Mutations at the Interface of a Minibinder for UPF0102 Protein UT41_C0001G0004

The target is the bacterial UPF0102 protein UT41_C0001G0004, whose sequence here may be one domain of the whole: MTDHLQTGSLGEDVACAYLSSIGYTILSRNAREKFGEIDIIAKDPDGILVFVEVKTLSSPEFLFPEDNLTRAKFKKLSRTCLAYANAHPELVDSQLGWRIDLVAIVVNPPYSTTPDAHLFQYGKNNFAISHYKNISLA

The starting design is a minibinder of 92 residues: GMTPLQKWFKEELKRVIRRAKEALEKYEIEDPDDKEALEDFVELGEMFIKRLEIPSDDEEVLRLMDNLVPRASPIKDEAEDIINRLEEKARQ

The predicted pose of the binder on its target:
Amino acid sequence: MTDHLQTGSLGEDVACAYLSSIGYTILSRNAREKFGEIDIIAKDPDGILVFVEVKTLSSPEFLFPEDNLTRAKFKKLSRTCLAYANAHPELVDSQLGWRIDLVAIVVNPPYSTTPDAHLFQYGKNNFAISHYKNISLA
Amino acid sequence: GMTPLQKWFKEELKRVIRRAKEALEKYEIEDPDDKEALEDFVELGEMFIKRLEIPSDDEEVLRLMDNLVPRASPIKDEAEDIINRLEEKARQ
Repeated sequence: MTDHLQTGSLGEDVACAYLSSIGYTILSRNAREKFGEIDIIAKDPDGILVFVEVKTLSSPEFLFPEDNLTRAKFKKLSRTCLAYANAHPELVDSQLGWRIDLVAIVVNPPYSTTPDAHLFQYGKNNFAISHYKNISLA
Repeated sequence: GMTPLQKWFKEELKRVIRRAKEALEKYEIEDPDDKEALEDFVELGEMFIKRLEIPSDDEEVLRLMDNLVPRASPIKDEAEDIINRLEEKARQ
């Protein structure tokens, strides 16, 4: 229980540090909306409003979007993000709009053989990060 | 004023909101995800209508609202699909 909560909080810290390192600007964390919560709200380097879902696991395997989000959970996240965008039109570029990303994080992976993961050191720990842009569950 | 797309979508939202409210009152909705989706849609749809009704002559604001319509349309479609399934079940 305690490790799960600390791992989740650490995962969000790591996700913010990672996103900042690649030029994102963090606008808000753990934003509470009527329809749900948004883990991270950011702007990418092009100024696109990005809502980021963070998944932190102790498993050494990296997760695909289908493995991290059920259809129902993604639909609820989508409604939450739309509500936020509607309430904050000043943050939404009229041409570029907004998107939802998934950042999947494996804490202290036992090996580093996965070529698609970004290896990221934060504090005393190593992380394997998979960043999926503009996710959609058809 | 509103663009033709915005006027059309406002009327679509009103129609499906009315149906959703009726379904929430009329049916025992067994799937909690479906019930939550309808409840969320009613509230979000009403917020969207209020936003669309704010007058603007600013082309950027009008374009922003036009770009939000396709993002909101799948949520309306989900609600409509749920309502259609409930109505079909009731006829059986």

Every structure and every effect described here is computed, not measured: each mutation is judged by how favorable a structure prediction model finds the resulting interface.

The first trial puts valine in place of Leu44, on the binder's second helix. The mutant underperforms the starting design in silico, so the starting design remains the parent. Leu44 packs against the target's Phe35, Leu82 and Ala83, a largely hydrophobic patch. Valine is also hydrophobic but smaller, and probably fills this patch less well. The model does not place the mutant's interface with confidence, so its new contacts cannot be read.

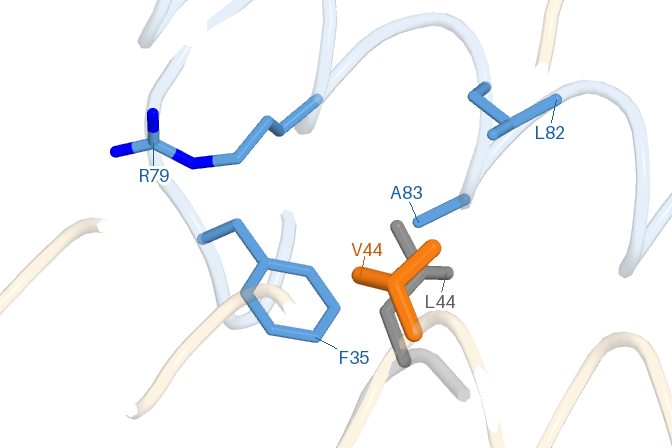
Valine in place of the binder's Leu44, near the target's Phe35, Arg79, Leu82 and Ala83; here and in the other close-ups the old side chain is gray, the new one orange and the target's residues blue. Each close-up shows one of several predicted models, with close polar atoms joined by dashes; the text counts only contacts that most of the models share.

Trial 2 makes two mutations on the third helix: leucine in place of Arg71 and valine in place of Ala72. Together they are predicted to destabilize the complex strongly, and the parent is unchanged. Arg71 hydrogen-bonds to the backbone of the target's Trp98 and packs against that residue, while Ala72 only grazes the target's Leu82. Leucine cannot form the side-chain hydrogen bond, which may explain part of the loss, but the two mutations are not separated and the mutant's interface is not confidently placed.

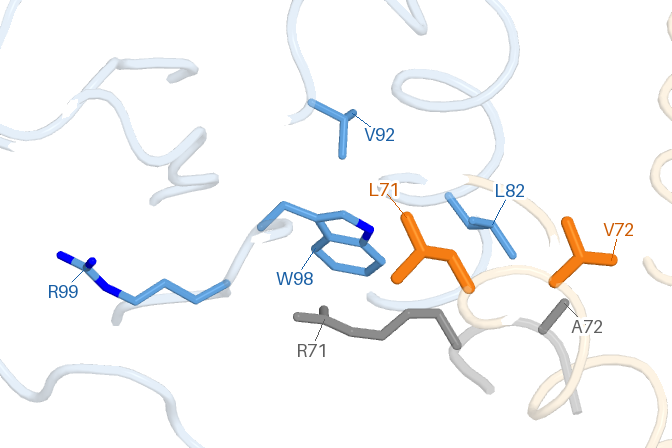
Leucine in place of the binder's Arg71 and valine in place of Ala72, near the target's Leu82, Val92, Trp98 and Arg99.

In Trial 3, tyrosine takes the place of Phe48 on the second helix. The mutant underperforms the parent in silico and is not kept. Phe48 makes light contact with the target's Leu82 and Asn86; Tyr48 makes no lasting contact with the target at all. The binder's Ile75 also loses its packing against Leu82. Tyrosine differs from phenylalanine by one polar hydroxyl, which perhaps suits the surroundings of Leu82 poorly.

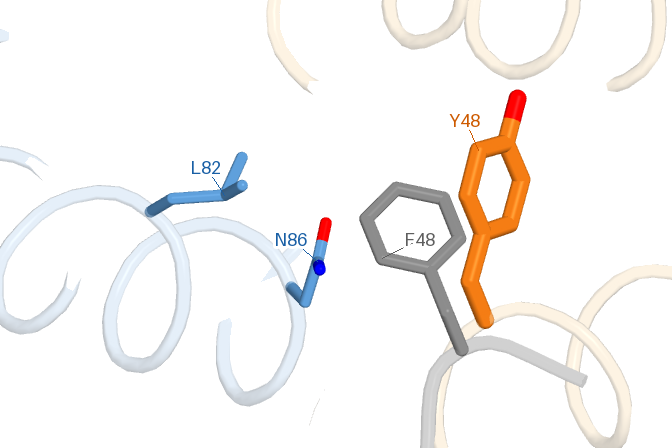
Tyrosine in place of the binder's Phe48, near the target's Leu82 and Asn86.

Trial 4 combines threonine in place of Met47, on the second helix, with asparagine in place of Arg63, on the third. The pair is predicted to destabilize the complex, and the parent stands. Met47 packs against the target's Phe35, a contact that Thr47 loses. Arg63 packs against the target's Ser94, whereas Asn63 only brushes Ser94 and Gln95. The binder's Arg51 gains a hydrogen bond to the backbone of the target's Asn86 but no longer packs against it. Both new side chains are shorter, which may account for the thinner contact, though the share of each mutation is unknown.

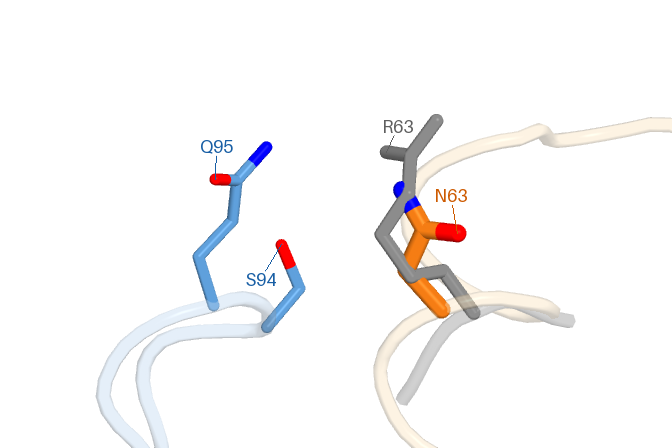
Asparagine in place of the binder's Arg63, near the target's Ser94 and Gln95.

Trial 5 tests asparagine in place of Ile75 on the third helix. It underperforms the parent in silico and is set aside. Ile75 packs against the target's Arg79 and Leu82; Asn75 keeps the contact with Arg79 but loses the one with Leu82. A polar side chain is a poor substitute for a hydrophobic one beside leucine, which is the likely reason for the drop.

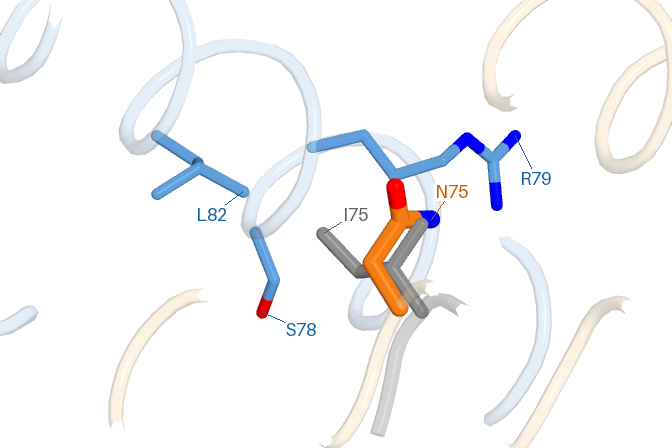
Asparagine in place of the binder's Ile75, near the target's Ser78, Arg79 and Leu82.

Trial 6 pairs lysine in place of Glu36, on the second helix, with asparagine in place of Arg63. The double mutant falls far below the parent in silico, so nothing is carried forward. Glu36 packs against the target's Lys76 and forms a salt bridge with it. Lysine reverses the charge and would be expected to repel Lys76. Arg63 again gives up its place against Ser94, but no confident interface is predicted for the mutant, and the two effects cannot be told apart.

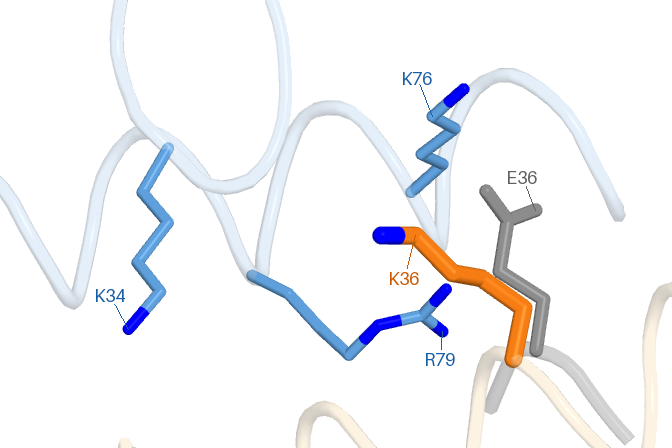
Lysine in place of the binder's Glu36, near the target's Lys34, Lys76 and Arg79.

Trial 7 changes the same position alone, with tyrosine in place of Glu36. This single mutation is predicted to destabilize the complex severely, and the parent is retained. The salt bridge between Glu36 and the target's Lys76 is not available to tyrosine, which carries no negative charge at ordinary pH. That loss is a plausible cause, although the model gives no reliable picture of what Tyr36 does instead.

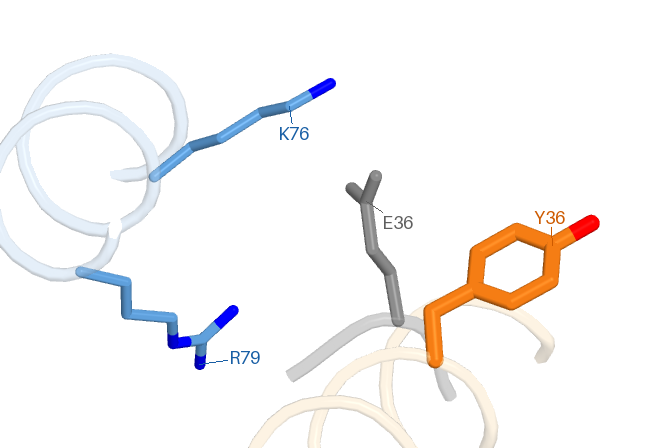
Tyrosine in place of the binder's Glu36, near the target's Lys76 and Arg79.

Trial 8 returns to position 71, now with glutamine in place of Arg71 and no other mutation. The mutant outperforms the parent in silico and becomes the new parent. Gln71 keeps the hydrogen bond to the backbone of the target's Trp98 and the packing against that residue, and adds a second hydrogen bond, to the Trp98 side chain. Glutamine is polar but uncharged, so it can hydrogen-bond here without burying a charge beside an aromatic ring, which may be what helps.

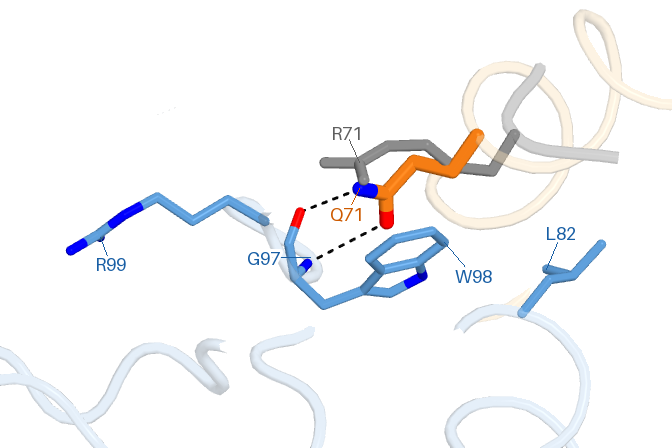
Glutamine in place of the binder's Arg71, near the target's Leu82, Gly97, Trp98 and Arg99.

Trial 9 makes two mutations on the third helix: tyrosine in place of Glu60 and leucine in place of Ile75. The double mutant underperforms the parent, which is kept. Glu60 hydrogen-bonds to the target's Ser94, whereas Tyr60 hydrogen-bonds to the backbone of Pro89 and Val92. Leu75 stays against the target's Arg79 but, like asparagine before it, loses Leu82. Elsewhere, the binder's Phe48 gains packing against Leu82 and Asn86, and Asp40 a salt bridge with Lys76, while Arg51, Arg63 and Leu64 each lose a contact. The new hydrogen bonds apparently do not repay these losses, and neither mutation can be blamed alone.

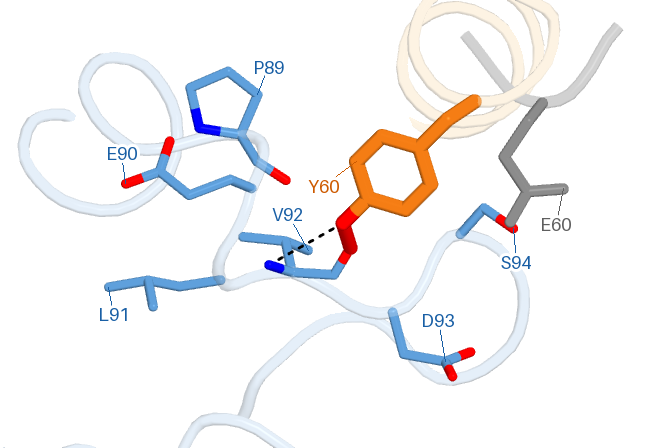
Tyrosine in place of the binder's Glu60, near the target's Pro89, Glu90, Leu91, Val92, Asp93 and Ser94.

Trial 10 places asparagine at position 43 of the second helix, in place of Glu43. The mutation is predicted to destabilize the complex and is not adopted. Glu43 packs against the target's Lys34 and Phe35 and forms a salt bridge with Lys34; Asn43 keeps only the packing against Phe35. Asparagine is neutral, so the attraction to Lys34 is lost. A new salt bridge between the binder's Asp40 and the target's Lys76 does not seem to compensate.

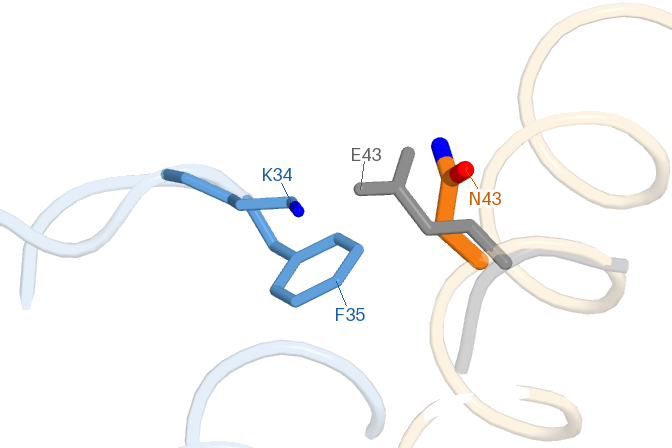
Asparagine in place of the binder's Glu43, near the target's Lys34 and Phe35.

Trial 11 joins phenylalanine in place of Asp33 to lysine in place of Glu36, both on the second helix. The result is far worse than the parent in silico, and the parent is unchanged. Asp33 only skims the target's Ala72, whereas Glu36 holds its salt bridge with Lys76. Lysine again sets like charge against like, which probably contributes, but the effect of Phe33 is not isolated and the mutant's interface is not confidently predicted.

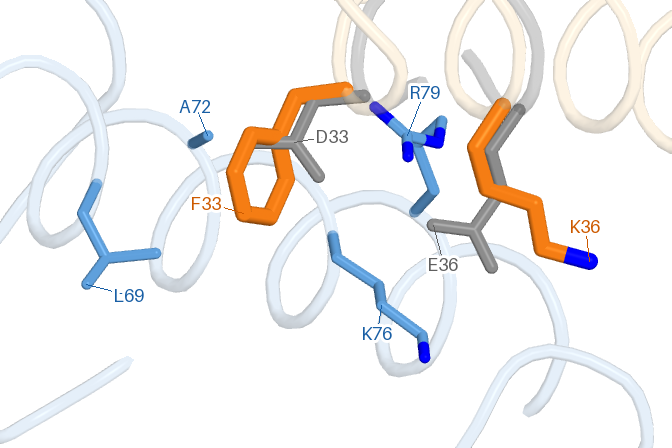
Lysine in place of the binder's Glu36 and phenylalanine in place of Asp33, near the target's Leu69, Ala72, Lys76 and Arg79.

Trial 12 shortens an acidic side chain on the third helix, with aspartate in place of Glu78. The mutant is predicted to stabilize the complex relative to the parent, and it is carried forward. Glu78 packs against the target's Lys75 and forms a salt bridge with Arg79. Asp78 still packs against Lys75 but now pairs with that lysine instead. The negative charge is preserved, and the shorter side chain may favor the nearer partner; why this exchange should be an improvement is not evident from the contacts.

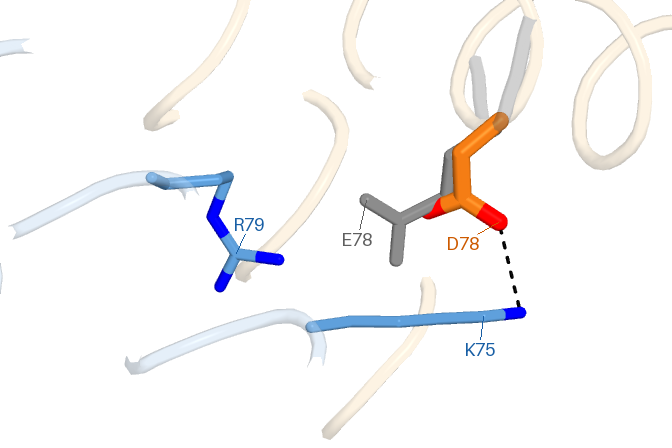
Aspartate in place of the binder's Glu78, near the target's Lys75 and Arg79.

Trial 13 introduces leucine in place of Phe48, on the second helix, and leucine in place of Pro70, on the third. Together they outperform the parent in silico, and the double mutant becomes the new parent. Leu48 packs against the target's Asn86 just as Phe48 does, and position 70 has no lasting contact with the target before or after. The only gain at the interface is the binder's Glu60 packing against Ser94. The contacts therefore explain little. Proline tends to disrupt helices, so its removal may help the binder itself, but the two mutations are not tested apart.

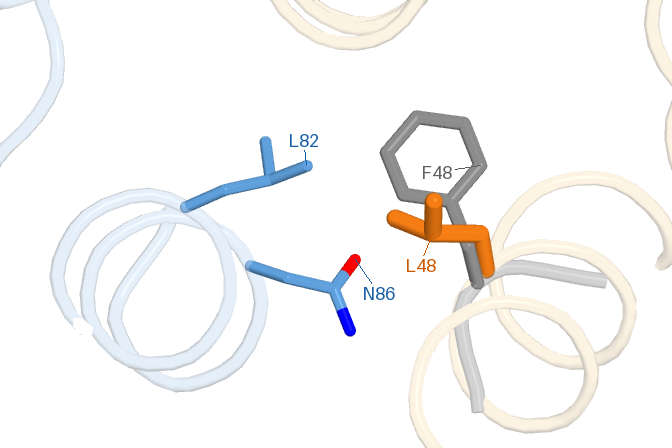
Leucine in place of the binder's Phe48, near the target's Leu82 and Asn86.

Trial 14 replaces two acidic residues of the second helix, with leucine in place of Glu36 and tyrosine in place of Asp40. The double mutant is predicted to destabilize the complex strongly, and the parent holds. Glu36 is salt-bridged to the target's Lys76, and Asp40 to Arg79, with Asp40 also packing against Phe35. Neither leucine nor tyrosine supplies the negative charge these basic residues attract, a likely reason for the fall. No dependable interface is predicted for the mutant.

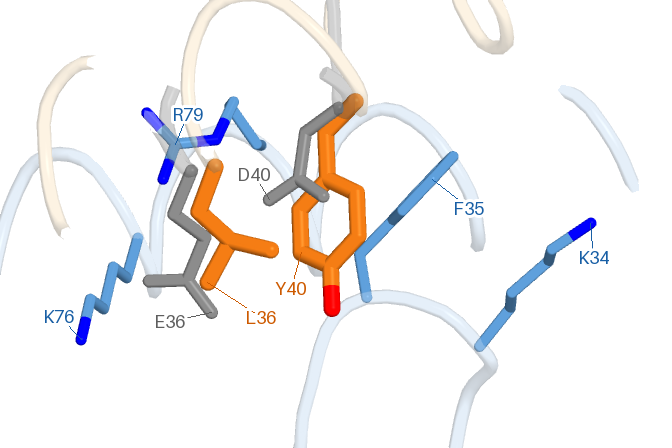
Tyrosine in place of the binder's Asp40 and leucine in place of Glu36, near the target's Lys34, Phe35, Lys76 and Arg79.

In Trial 15, lysine replaces Arg63 and glutamine replaces Leu68, both on the third helix. The double mutant performs on a par with the parent in silico, and the parent is retained. Arg63 packs against the target's Ser94 and Gln95, which Lys63 touches only lightly. Leu68 grazes Leu82 and Asn86; Gln68 grazes Ala85, Asn86 and Val92. Glu60 loses its packing against Ser94. The positive charge at position 63 is kept, and these peripheral contacts are perhaps too weak for their rearrangement to matter.

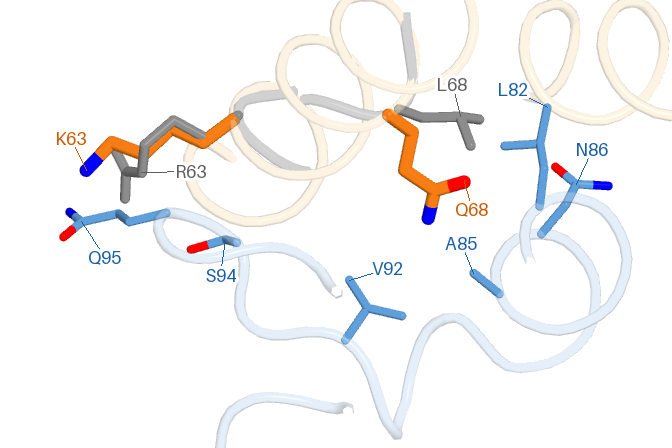
Glutamine in place of the binder's Leu68 and lysine in place of Arg63, near the target's Leu82, Ala85, Asn86, Val92, Ser94 and Gln95.

Trial 16 places tryptophan at position 36, in place of Glu36. It underperforms the parent in silico and is rejected. Glu36 both packs against the target's Lys76 and forms a salt bridge with it; Trp36 loses both and merely touches Arg79. A large aromatic side chain offers no negative charge to Lys76, which seems to outweigh whatever its size might bring.

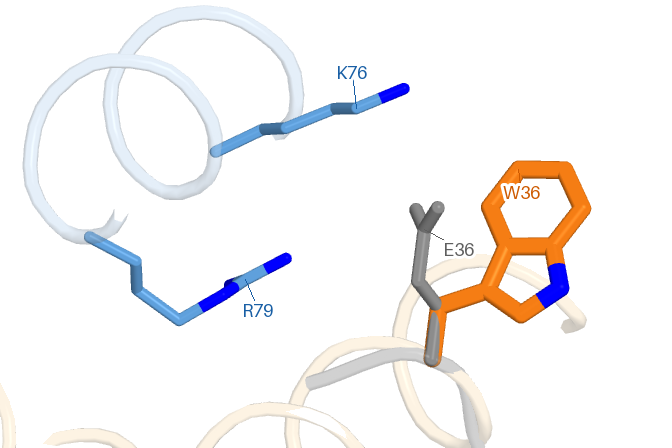
Tryptophan in place of the binder's Glu36, near the target's Lys76 and Arg79.

Trial 17 puts serine in place of Glu60 on the third helix. The mutant is predicted to be about equal to the parent, which is kept. Glu60 hydrogen-bonds to the target's Ser94 and packs against it, while Ser60 has only a faint contact there. Since so little changes, the interaction with Ser94 probably contributes little to the predicted affinity.

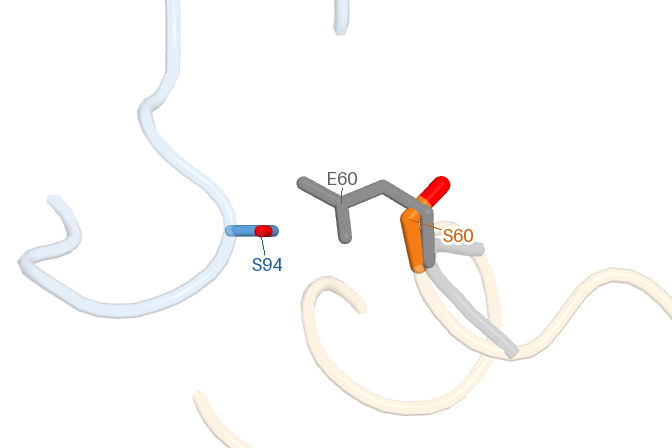
Serine in place of the binder's Glu60, near the target's Ser94.

The best design overall is thus the double mutant of Trial 13, which carries glutamine at position 71, aspartate at 78 and leucine at 48 and 70. It far outperforms the starting design in silico, and its interface is confidently predicted: GMTPLQKWFKEELKRVIRRAKEALEKYEIEDPDDKEALEDFVELGEMLIKRLEIPSDDEEVLRLMDNLVLQASPIKDDAEDIINRLEEKARQ

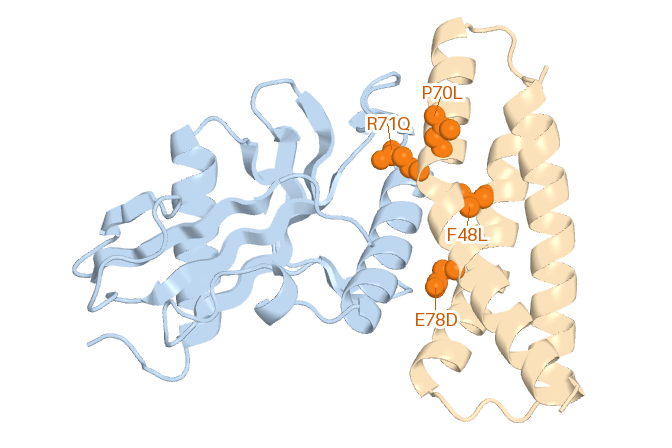
The whole final complex, with the target in pale blue, the binder in pale orange and the side chains that differ from the starting design as orange spheres.

What the predictions favor for this target is, first, negative charge along the binder's second helix, facing a basic surface. Position 36 is the clearest case: glutamate pairs with the target's Lys76, and tyrosine and tryptophan each do worse alone, as do lysine and leucine in combination with other mutations. Glutamate at 43, opposite Lys34, is likewise preferred to asparagine. Aspartate at 40 pairs with Arg79, though it is tested only alongside a change at 36. At position 78 an acid also serves, with aspartate preferred to glutamate.

Between these charges the target offers a hydrophobic patch around Phe35, Leu82 and Ala83. Here the predictions favor leucine at 44 over valine, and isoleucine at 75 over asparagine; leucine at 75 is tested only with a second mutation. Methionine at 47 reaches Phe35, but its value is not isolated. Position 48 appears to prefer a purely hydrophobic side chain to tyrosine, with the advantage of leucine still tied to the loss of Pro70.

At Trp98, a side chain that can hydrogen-bond and also pack is favored at position 71: glutamine does better than arginine, while leucine fails in company with another mutation. Around Ser94 the demands look looser, since serine at 60 is tolerated, as is lysine at 63 together with glutamine at 68. The main things to avoid are lost or reversed charge opposite the target's lysines, and polar or undersized side chains against its hydrophobic patch.